Nanobody substitutions at an acylphosphatase surface

The target is an acylphosphatase from Hyphomicrobiales. Its sequence: MTLSRQSELRERLTILGDVNSASFVPWIRRHADKLGLSQDFFHVDAKRIELEVVGPVELIDMLEVGCLLGPIDVWVDEIQRRIVDAADTRCDTASDMMPFI

The binder is a 119-residue nanobody, which starts as: QVQLQESGGGLVQPGGSLRLSCAASGFTISLSLMSWVRQAPGEGREWVSSIISTGGTTYYADSVKGRFTIARDNVKNTLYLLMDSLKSDDTAVYYCARGPPNKLDRASWGQGTQVTVSS

Structure prediction before any mutation:
Amino acid sequence: MTLSRQSELRERLTILGDVNSASFVPWIRRHADKLGLSQDFFHVDAKRIELEVVGPVELIDMLEVGCLLGPIDVWVDEIQRRIVDAADTRCDTASDMMPFI
Amino acid sequence: QVQLQESGGGLVQPGGSLRLSCAASGFTISLSLMSWVRQAPGEGREWVSSIISTGGTTYYADSVKGRFTIARDNVKNTLYLLMDSLKSDDTAVYYCARGPPNKLDRASWGQGTQVTVSS
């Protein structure tokens, strides 16, 4: 049953700062999971984390806010967001959702 | 190099309005969490307002909610604080900062602009 006109987006997030913390990636995963966002990490080092998330833009916005506040031992200078191919963000096709299952 | 320069402060009567500006260089304000913070004479710093990067969601301290508006101009790389219905308790030096309200001790700050509301 579909009750909403929400469009799902795939966005590449690049988190820049002093992000070398063993707790930050698990923290991001936990918050993305609570928001119901899919997630896939492409790069993690002391200064940069890159991940892609899939979900409604309002929930991606909430994840961004969480990352900007972040754990006390992390400092985020900026978060860059880029929409990755609008055709891949539609949740109406089963192929777009296959990585979740 | 991150640089922040506040301007637009001054003397205003109670109930008046001011617009503060913060010109930023060395980074892109639309990609950062930006905050306004104020400090009255002899007081600690008080967070006033923040705007997040994408989407432009805004947050306000209870003491200014409904009276102040944070905004930005991404073309000019400039942050604003529109202050209405000013009260004497709003008298302070106002600072623009790059950083979240829970980590302002690590933030980049401007030199501040004085706002004086005379009763």

The target site combines a helix bearing Asp61, Glu64, Val65, Leu68 and Leu69, a loop from Gly70 to Val74, and strands bearing Asp18, Trp75 and Asp77 through Arg81. Numbering runs sequentially along each chain, not by an antibody scheme, and every substitution is in the binder. All structures and outcomes here come from computation, not from an assay. Each variant is built on and compared with the working design, the best so far.

1. Binder Leu33, in CDR1, rests on target Leu68, while Asn102, in CDR3, only grazes target Leu69, Gly70 and Ile72. Is L33I with N102E worth making? Not for binding; little change is expected, and the starting design stays. Ile33 reaches both target leucines and Glu102 brushes Ile72, so the broader hydrophobic contact brings no evident net benefit.

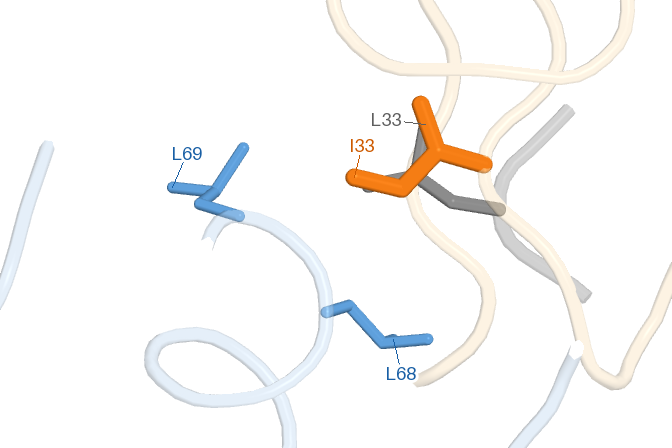
L33I beside target Leu68 and Leu69, with the old side chain gray, the new one orange and target residues blue. Each close-up shows one of several predicted models, with close polar atoms joined by dashes; the description keeps to bonds found in a majority of the models.

2. In CDR1, Leu31 lies against target Glu78 and Gln80 and shares a backbone hydrogen bond with Ile79. Would L31I make binding worse or better? Worse, by prediction, so it is dropped. The variant cannot be placed reliably on the target. Isoleucine branches next to the backbone, which may disturb the pairing with the target strand.

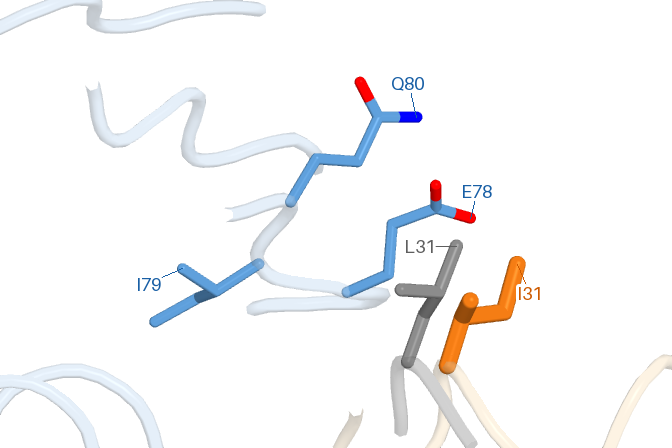
L31I with target Glu78, Ile79 and Gln80.

3. In CDR2, Thr54 leans on target Arg81, and Gly55 has no consistent partner. Do T54R and G55A disrupt association? No, they are predicted to promote it, and both enter the working design. Arg54 keeps the packing and hydrogen-bonds to the Arg81 backbone, Ala55 skims target Asp61, and binder Ser53 loses its hydrogen bond to target Glu64. Arginine's reach may help, but neither substitution can be credited alone.

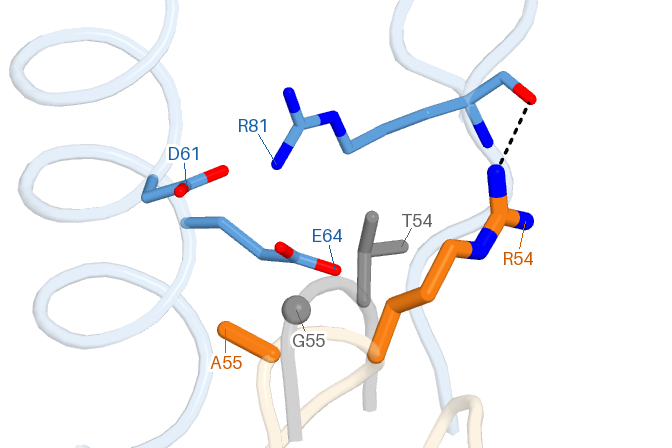
T54R and G55A with target Asp61, Glu64 and Arg81.

4. Binder Leu31 contacts target Glu78 and the Ile79 backbone; Arg106, in CDR3, forms a salt bridge with target Asp18 and lies on Trp75. Does L31I with R106G outperform the working design? No, it underperforms badly in prediction, with no dependable bound structure. L31I is already unfavorable alone, and removing the arginine side chain probably adds to the cost.

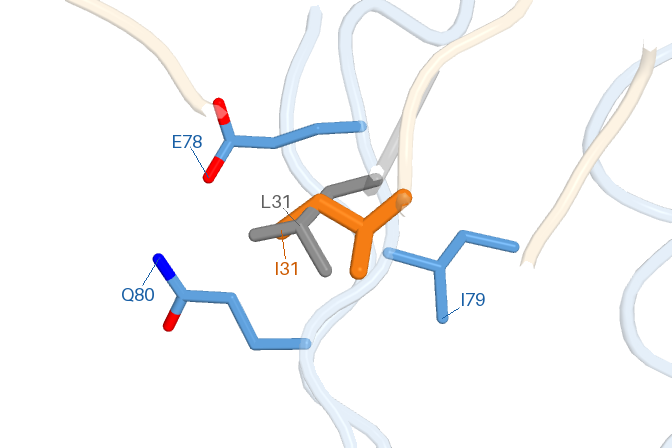
L31I beside target Glu78, Ile79 and Gln80.

5. Binder Leu33 now sits against target Leu69, and Gly99, in CDR3, lightly meets target Trp75. Is L33I with G99S worthwhile? Not for binding, which is predicted to stay about level, so neither is kept. Ser99 settles against Trp75, but Ile33 only grazes target Leu68 and Leu69, and binder Arg106 loses its salt bridge to Asp18. The gains and losses may cancel.

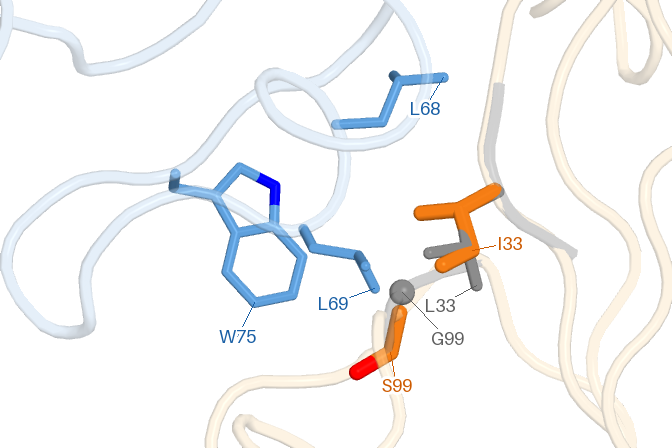
L33I and G99S with target Leu68, Leu69 and Trp75.

6. Ser32, in CDR1, hydrogen-bonds to the backbone of target Asp77, and binder Asn102 brushes target Ile72. Would S32F with N102I make binding worse or better? Much worse, as computed, and no trustworthy complex emerges. Phenylalanine lacks serine's hydroxyl and may crowd the target strand, though Ile102 could contribute too.

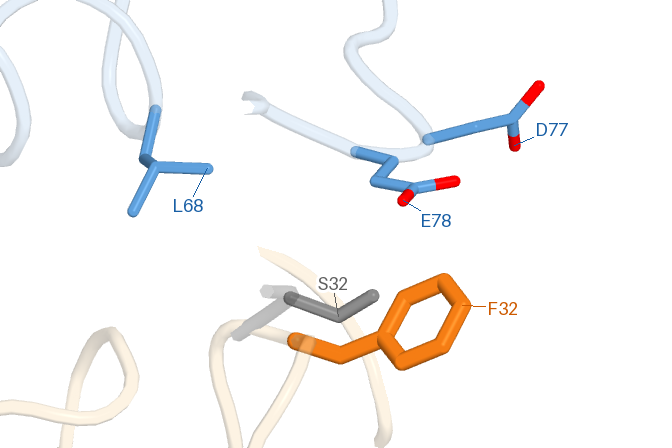
S32F with target Leu68, Asp77 and Glu78.

7. In CDR2, Ile52 covers target Val65 and Leu68, and Ser53 lies against target Glu64. Do I52L and S53V disrupt association? Yes, severe disruption is predicted, leaving the new contacts uncertain. Both substitutions alter side-chain branching beside the target helix, where there may be little spare room.

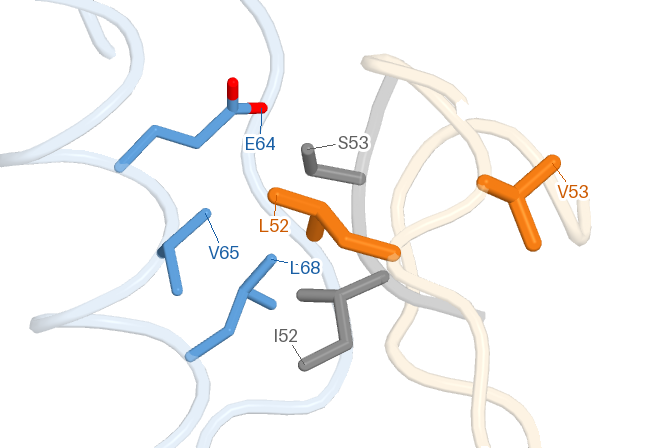
I52L and S53V, laid onto the earlier design's pose, with target Glu64, Val65 and Leu68.

8. In CDR3, Asn102 skims target Ile72, while Lys103 hydrogen-bonds to the backbone of target Leu69, Pro71 and Val74 and rests against Ile72 and Trp75. Does N102W with K103M outperform the working design? No, predicted binding falls far short, without a credible bound arrangement. Methionine resembles lysine's greasy stem but cannot donate hydrogen bonds to backbone carbonyls, a likely cost; the bulky tryptophan may also interfere.

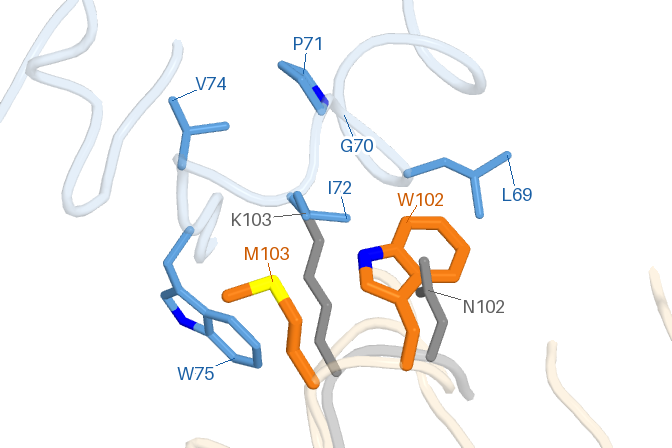
N102W and K103M with target Leu69, Gly70, Pro71, Ile72, Val74 and Trp75.

9. Binder Arg106 pairs with target Asp18 and lies on Trp75. Is R106Y worth making? Probably not; binding is predicted to fall, so arginine stays. Tyr106 still meets Trp75 but cannot form the salt bridge, suggesting that packing alone does not replace a positive charge here.

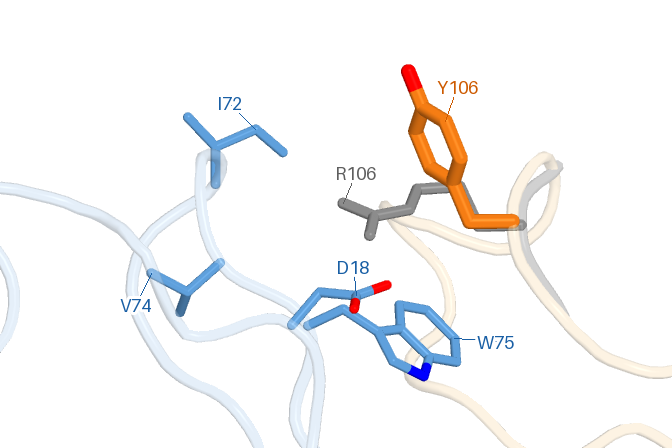
R106Y with target Asp18, Ile72, Val74 and Trp75.

10. Binder Ile52 contacts target Val65 and Leu68, and Pro100, in CDR3, sits on target Trp75. Would I52V with P100Y make binding worse or better? Worse, in the model. Val52 keeps both helix contacts, whereas Tyr100 leaves Trp75 for target Leu69. Losing proline's fit against the aromatic ring is a plausible cause, although the smaller valine may matter too.

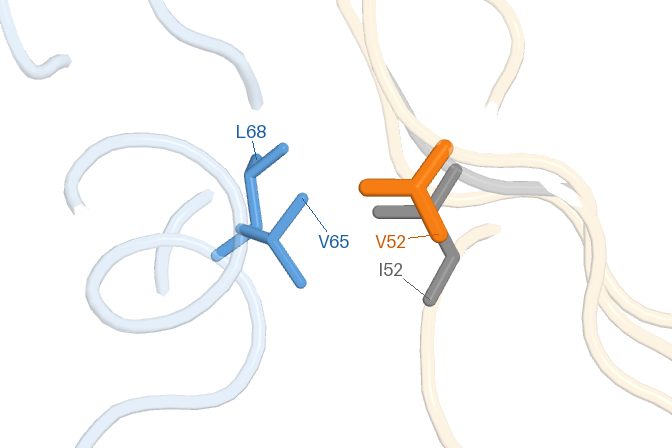
I52V with target Val65 and Leu68.

11. Binder Pro100 rests on target Trp75, and Asn102 just reaches target Ile72. Do P100W and N102M disrupt association? Yes, it is predicted to weaken. Trp100 contacts target Leu69 instead of Trp75, and Met102 finds no lasting partner. The parallel with Tyr100 suggests that large aromatics suit this position less well than compact, rigid proline, though neither is tested alone.

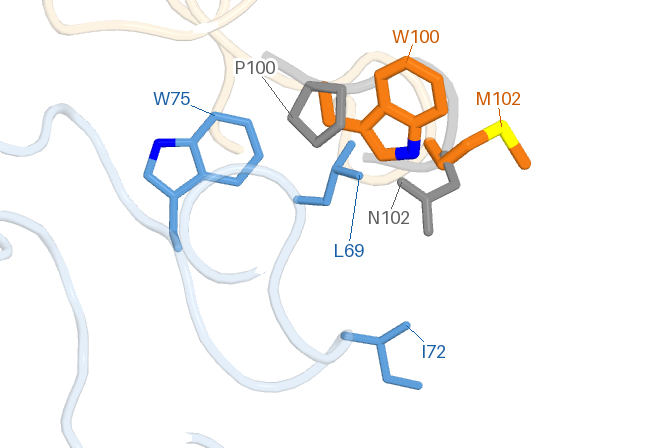
P100W and N102M with target Leu69, Ile72 and Trp75.

12. Binder Ser53 touches target Glu64, while Arg54 lies along target Arg81 and bonds to its backbone. Does S53V with R54L outperform the working design? No, it is predicted to underperform by a wide margin, and its placement is unreliable. Leucine's side chain cannot hydrogen-bond, and the recurrence of Val53 in a large loss hints at crowding beside the helix.

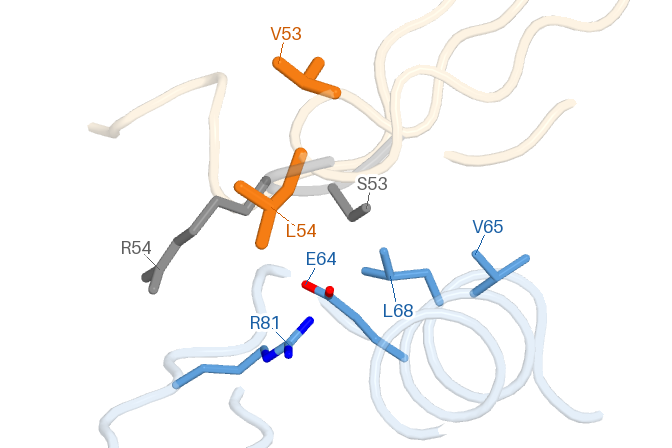
S53V and R54L with target Glu64, Val65, Leu68 and Arg81.

13. Binder Leu31 meets target Glu78 and the Ile79 backbone, and Arg54 engages target Arg81. Is L31R with R54S worth making? Probably, yes. A gain in binding is predicted, and both join the working design. Arg31 keeps the backbone bond, lies against target Glu78 and Gln80, and adds a salt bridge to Glu78. Ser54 trades Arg81 for a hydrogen bond to target Glu64, and binder Ala55 settles onto Asp61. Both new side chains complement acidic partners, so either or both may drive the gain.

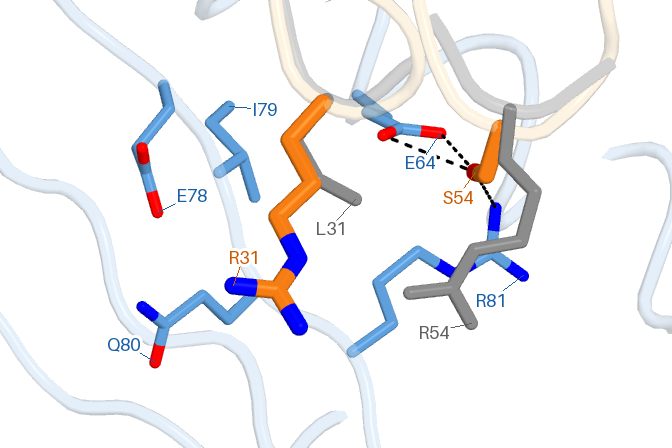
L31R and R54S with target Glu64, Glu78, Ile79, Gln80 and Arg81.

14. Binder Lys103 bonds to the target backbone around the loop and contacts Ile72 and Trp75; Arg106 now simply rests on target Trp75. Would K103V with R106V make binding worse or better? Far worse, by prediction, with no convincing docked position. Short, nonpolar valines probably cannot supply the reach, charge or hydrogen bonds of the originals.

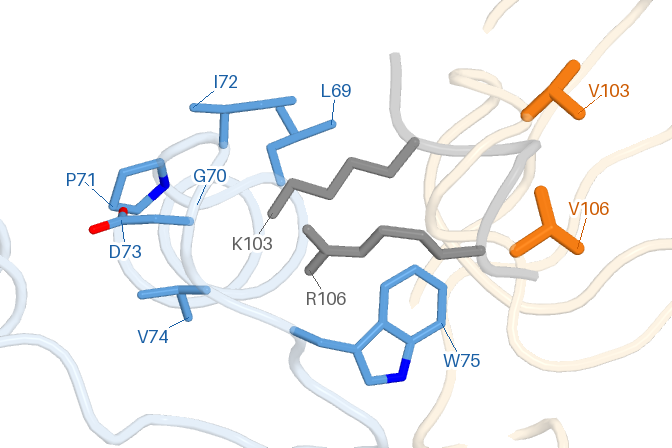
K103V and R106V, laid onto the earlier design's pose, with target Leu69 through Trp75.

15. Arg98, in CDR3, presses against target Asp77 in a salt bridge, and Pro100 contacts target Leu69 and Trp75. Do R98K and P100Y disrupt association? Yes, and the computed loss is large. Lys98 keeps the salt bridge and bonds to the Asp77 backbone but loses the packing, while Tyr100 retains only Leu69. Binder Ser54 gains a backbone hydrogen bond to target Glu64. The lost packing may outweigh the added bonds.

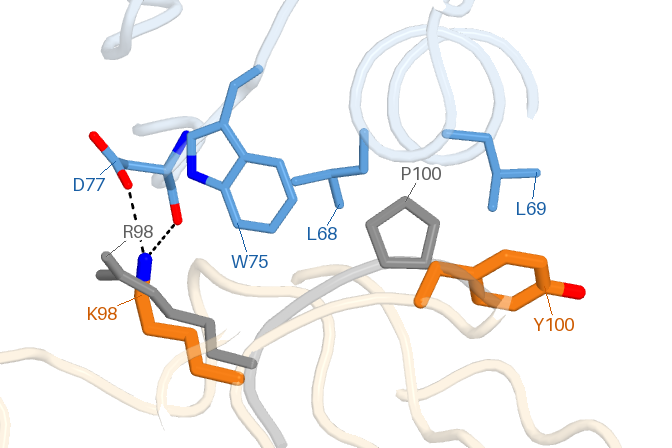
R98K and P100Y with target Leu68, Leu69, Trp75 and Asp77.

16. Binder Arg31 pairs with target Glu78 and contacts Ile79 and Gln80, while Lys103 bonds to the backbone of target Leu69, Pro71 and Val74. Does R31N with K103Q outperform the working design? No, its predicted binding is far poorer. Asn31 hydrogen-bonds to Glu78 and keeps the Ile79 backbone bond, but the salt bridge is gone. Gln103 still contacts target Ile72 and Trp75 yet bonds only to Val74, and binder Ala55 loses its packing against Asp61. Neutral amides seem weak replacements for positive charge at one or both positions.

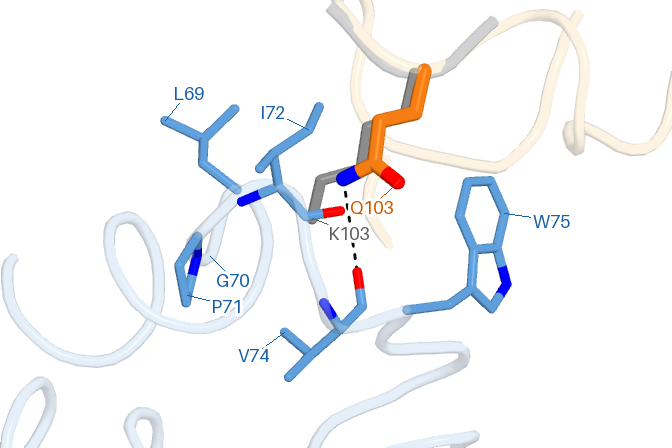
K103Q with target Leu69, Gly70, Pro71, Ile72, Val74 and Trp75.

17. Binder Ser53 now makes only glancing contact with target Glu64 and Leu68. Is S53G worth making? Probably, yes. A large gain in binding is predicted, and it is kept. Gly53 touches the same residues just as lightly, but binder Ser54 gains a backbone hydrogen bond to Glu64, while Pro100 loses its packing against target Leu69. Glycine's small size and flexibility may let CDR2 fit the helix better; the contacts alone hardly explain so large a gain.

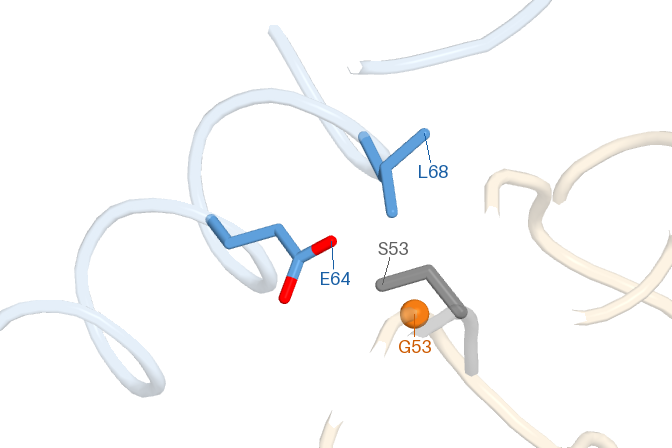
S53G with target Glu64 and Leu68.

The best design overall is variant 17, which carries L31R, S53G, T54S and G55A relative to the start. It is predicted to bind far better than the start, with a confidently modelled interface. Its sequence: QVQLQESGGGLVQPGGSLRLSCAASGFTISRSLMSWVRQAPGEGREWVSSIIGSAGTTYYADSVKGRFTIARDNVKNTLYLLMDSLKSDDTAVYYCARGPPNKLDRASWGQGTQVTVSS

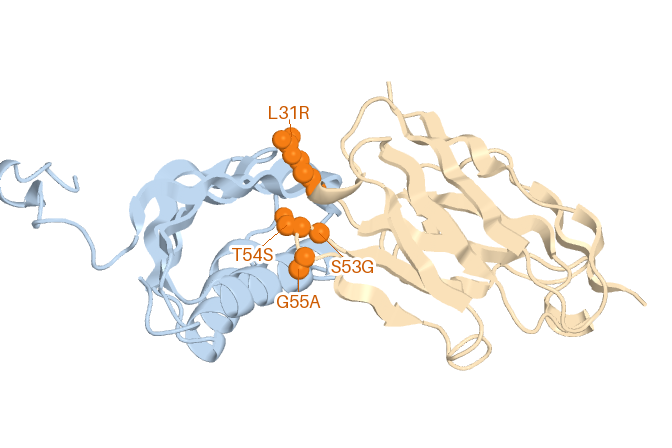
The final complex, with the target pale blue, the binder pale orange and side chains that differ from the start as orange spheres.

The predictions favor positive binder side chains opposite the target's acidic strands: Arg31 at Glu78, Arg98 at Asp77 and Arg106 at Asp18. They also favor keeping binder Lys103, whose tip bonds to the target backbone around the loop, compact Pro100 on target Trp75, and the CDR1 hydrogen bonds from positions 31 and 32 to the target strand. Along the target helix, the preferred binder covers Val65, Leu68 and Leu69 with its hydrophobic Leu33 and Ile52, and meets Glu64 and Asp61 with its small Gly53, Ser54 and Ala55.

Single substitutions argue against isoleucine at binder position 31 and tyrosine at 106. Less directly, because the evidence comes from paired substitutions, the predictions also discourage valine at 53, large aromatics at 32 or 100, and an uncharged residue at 103.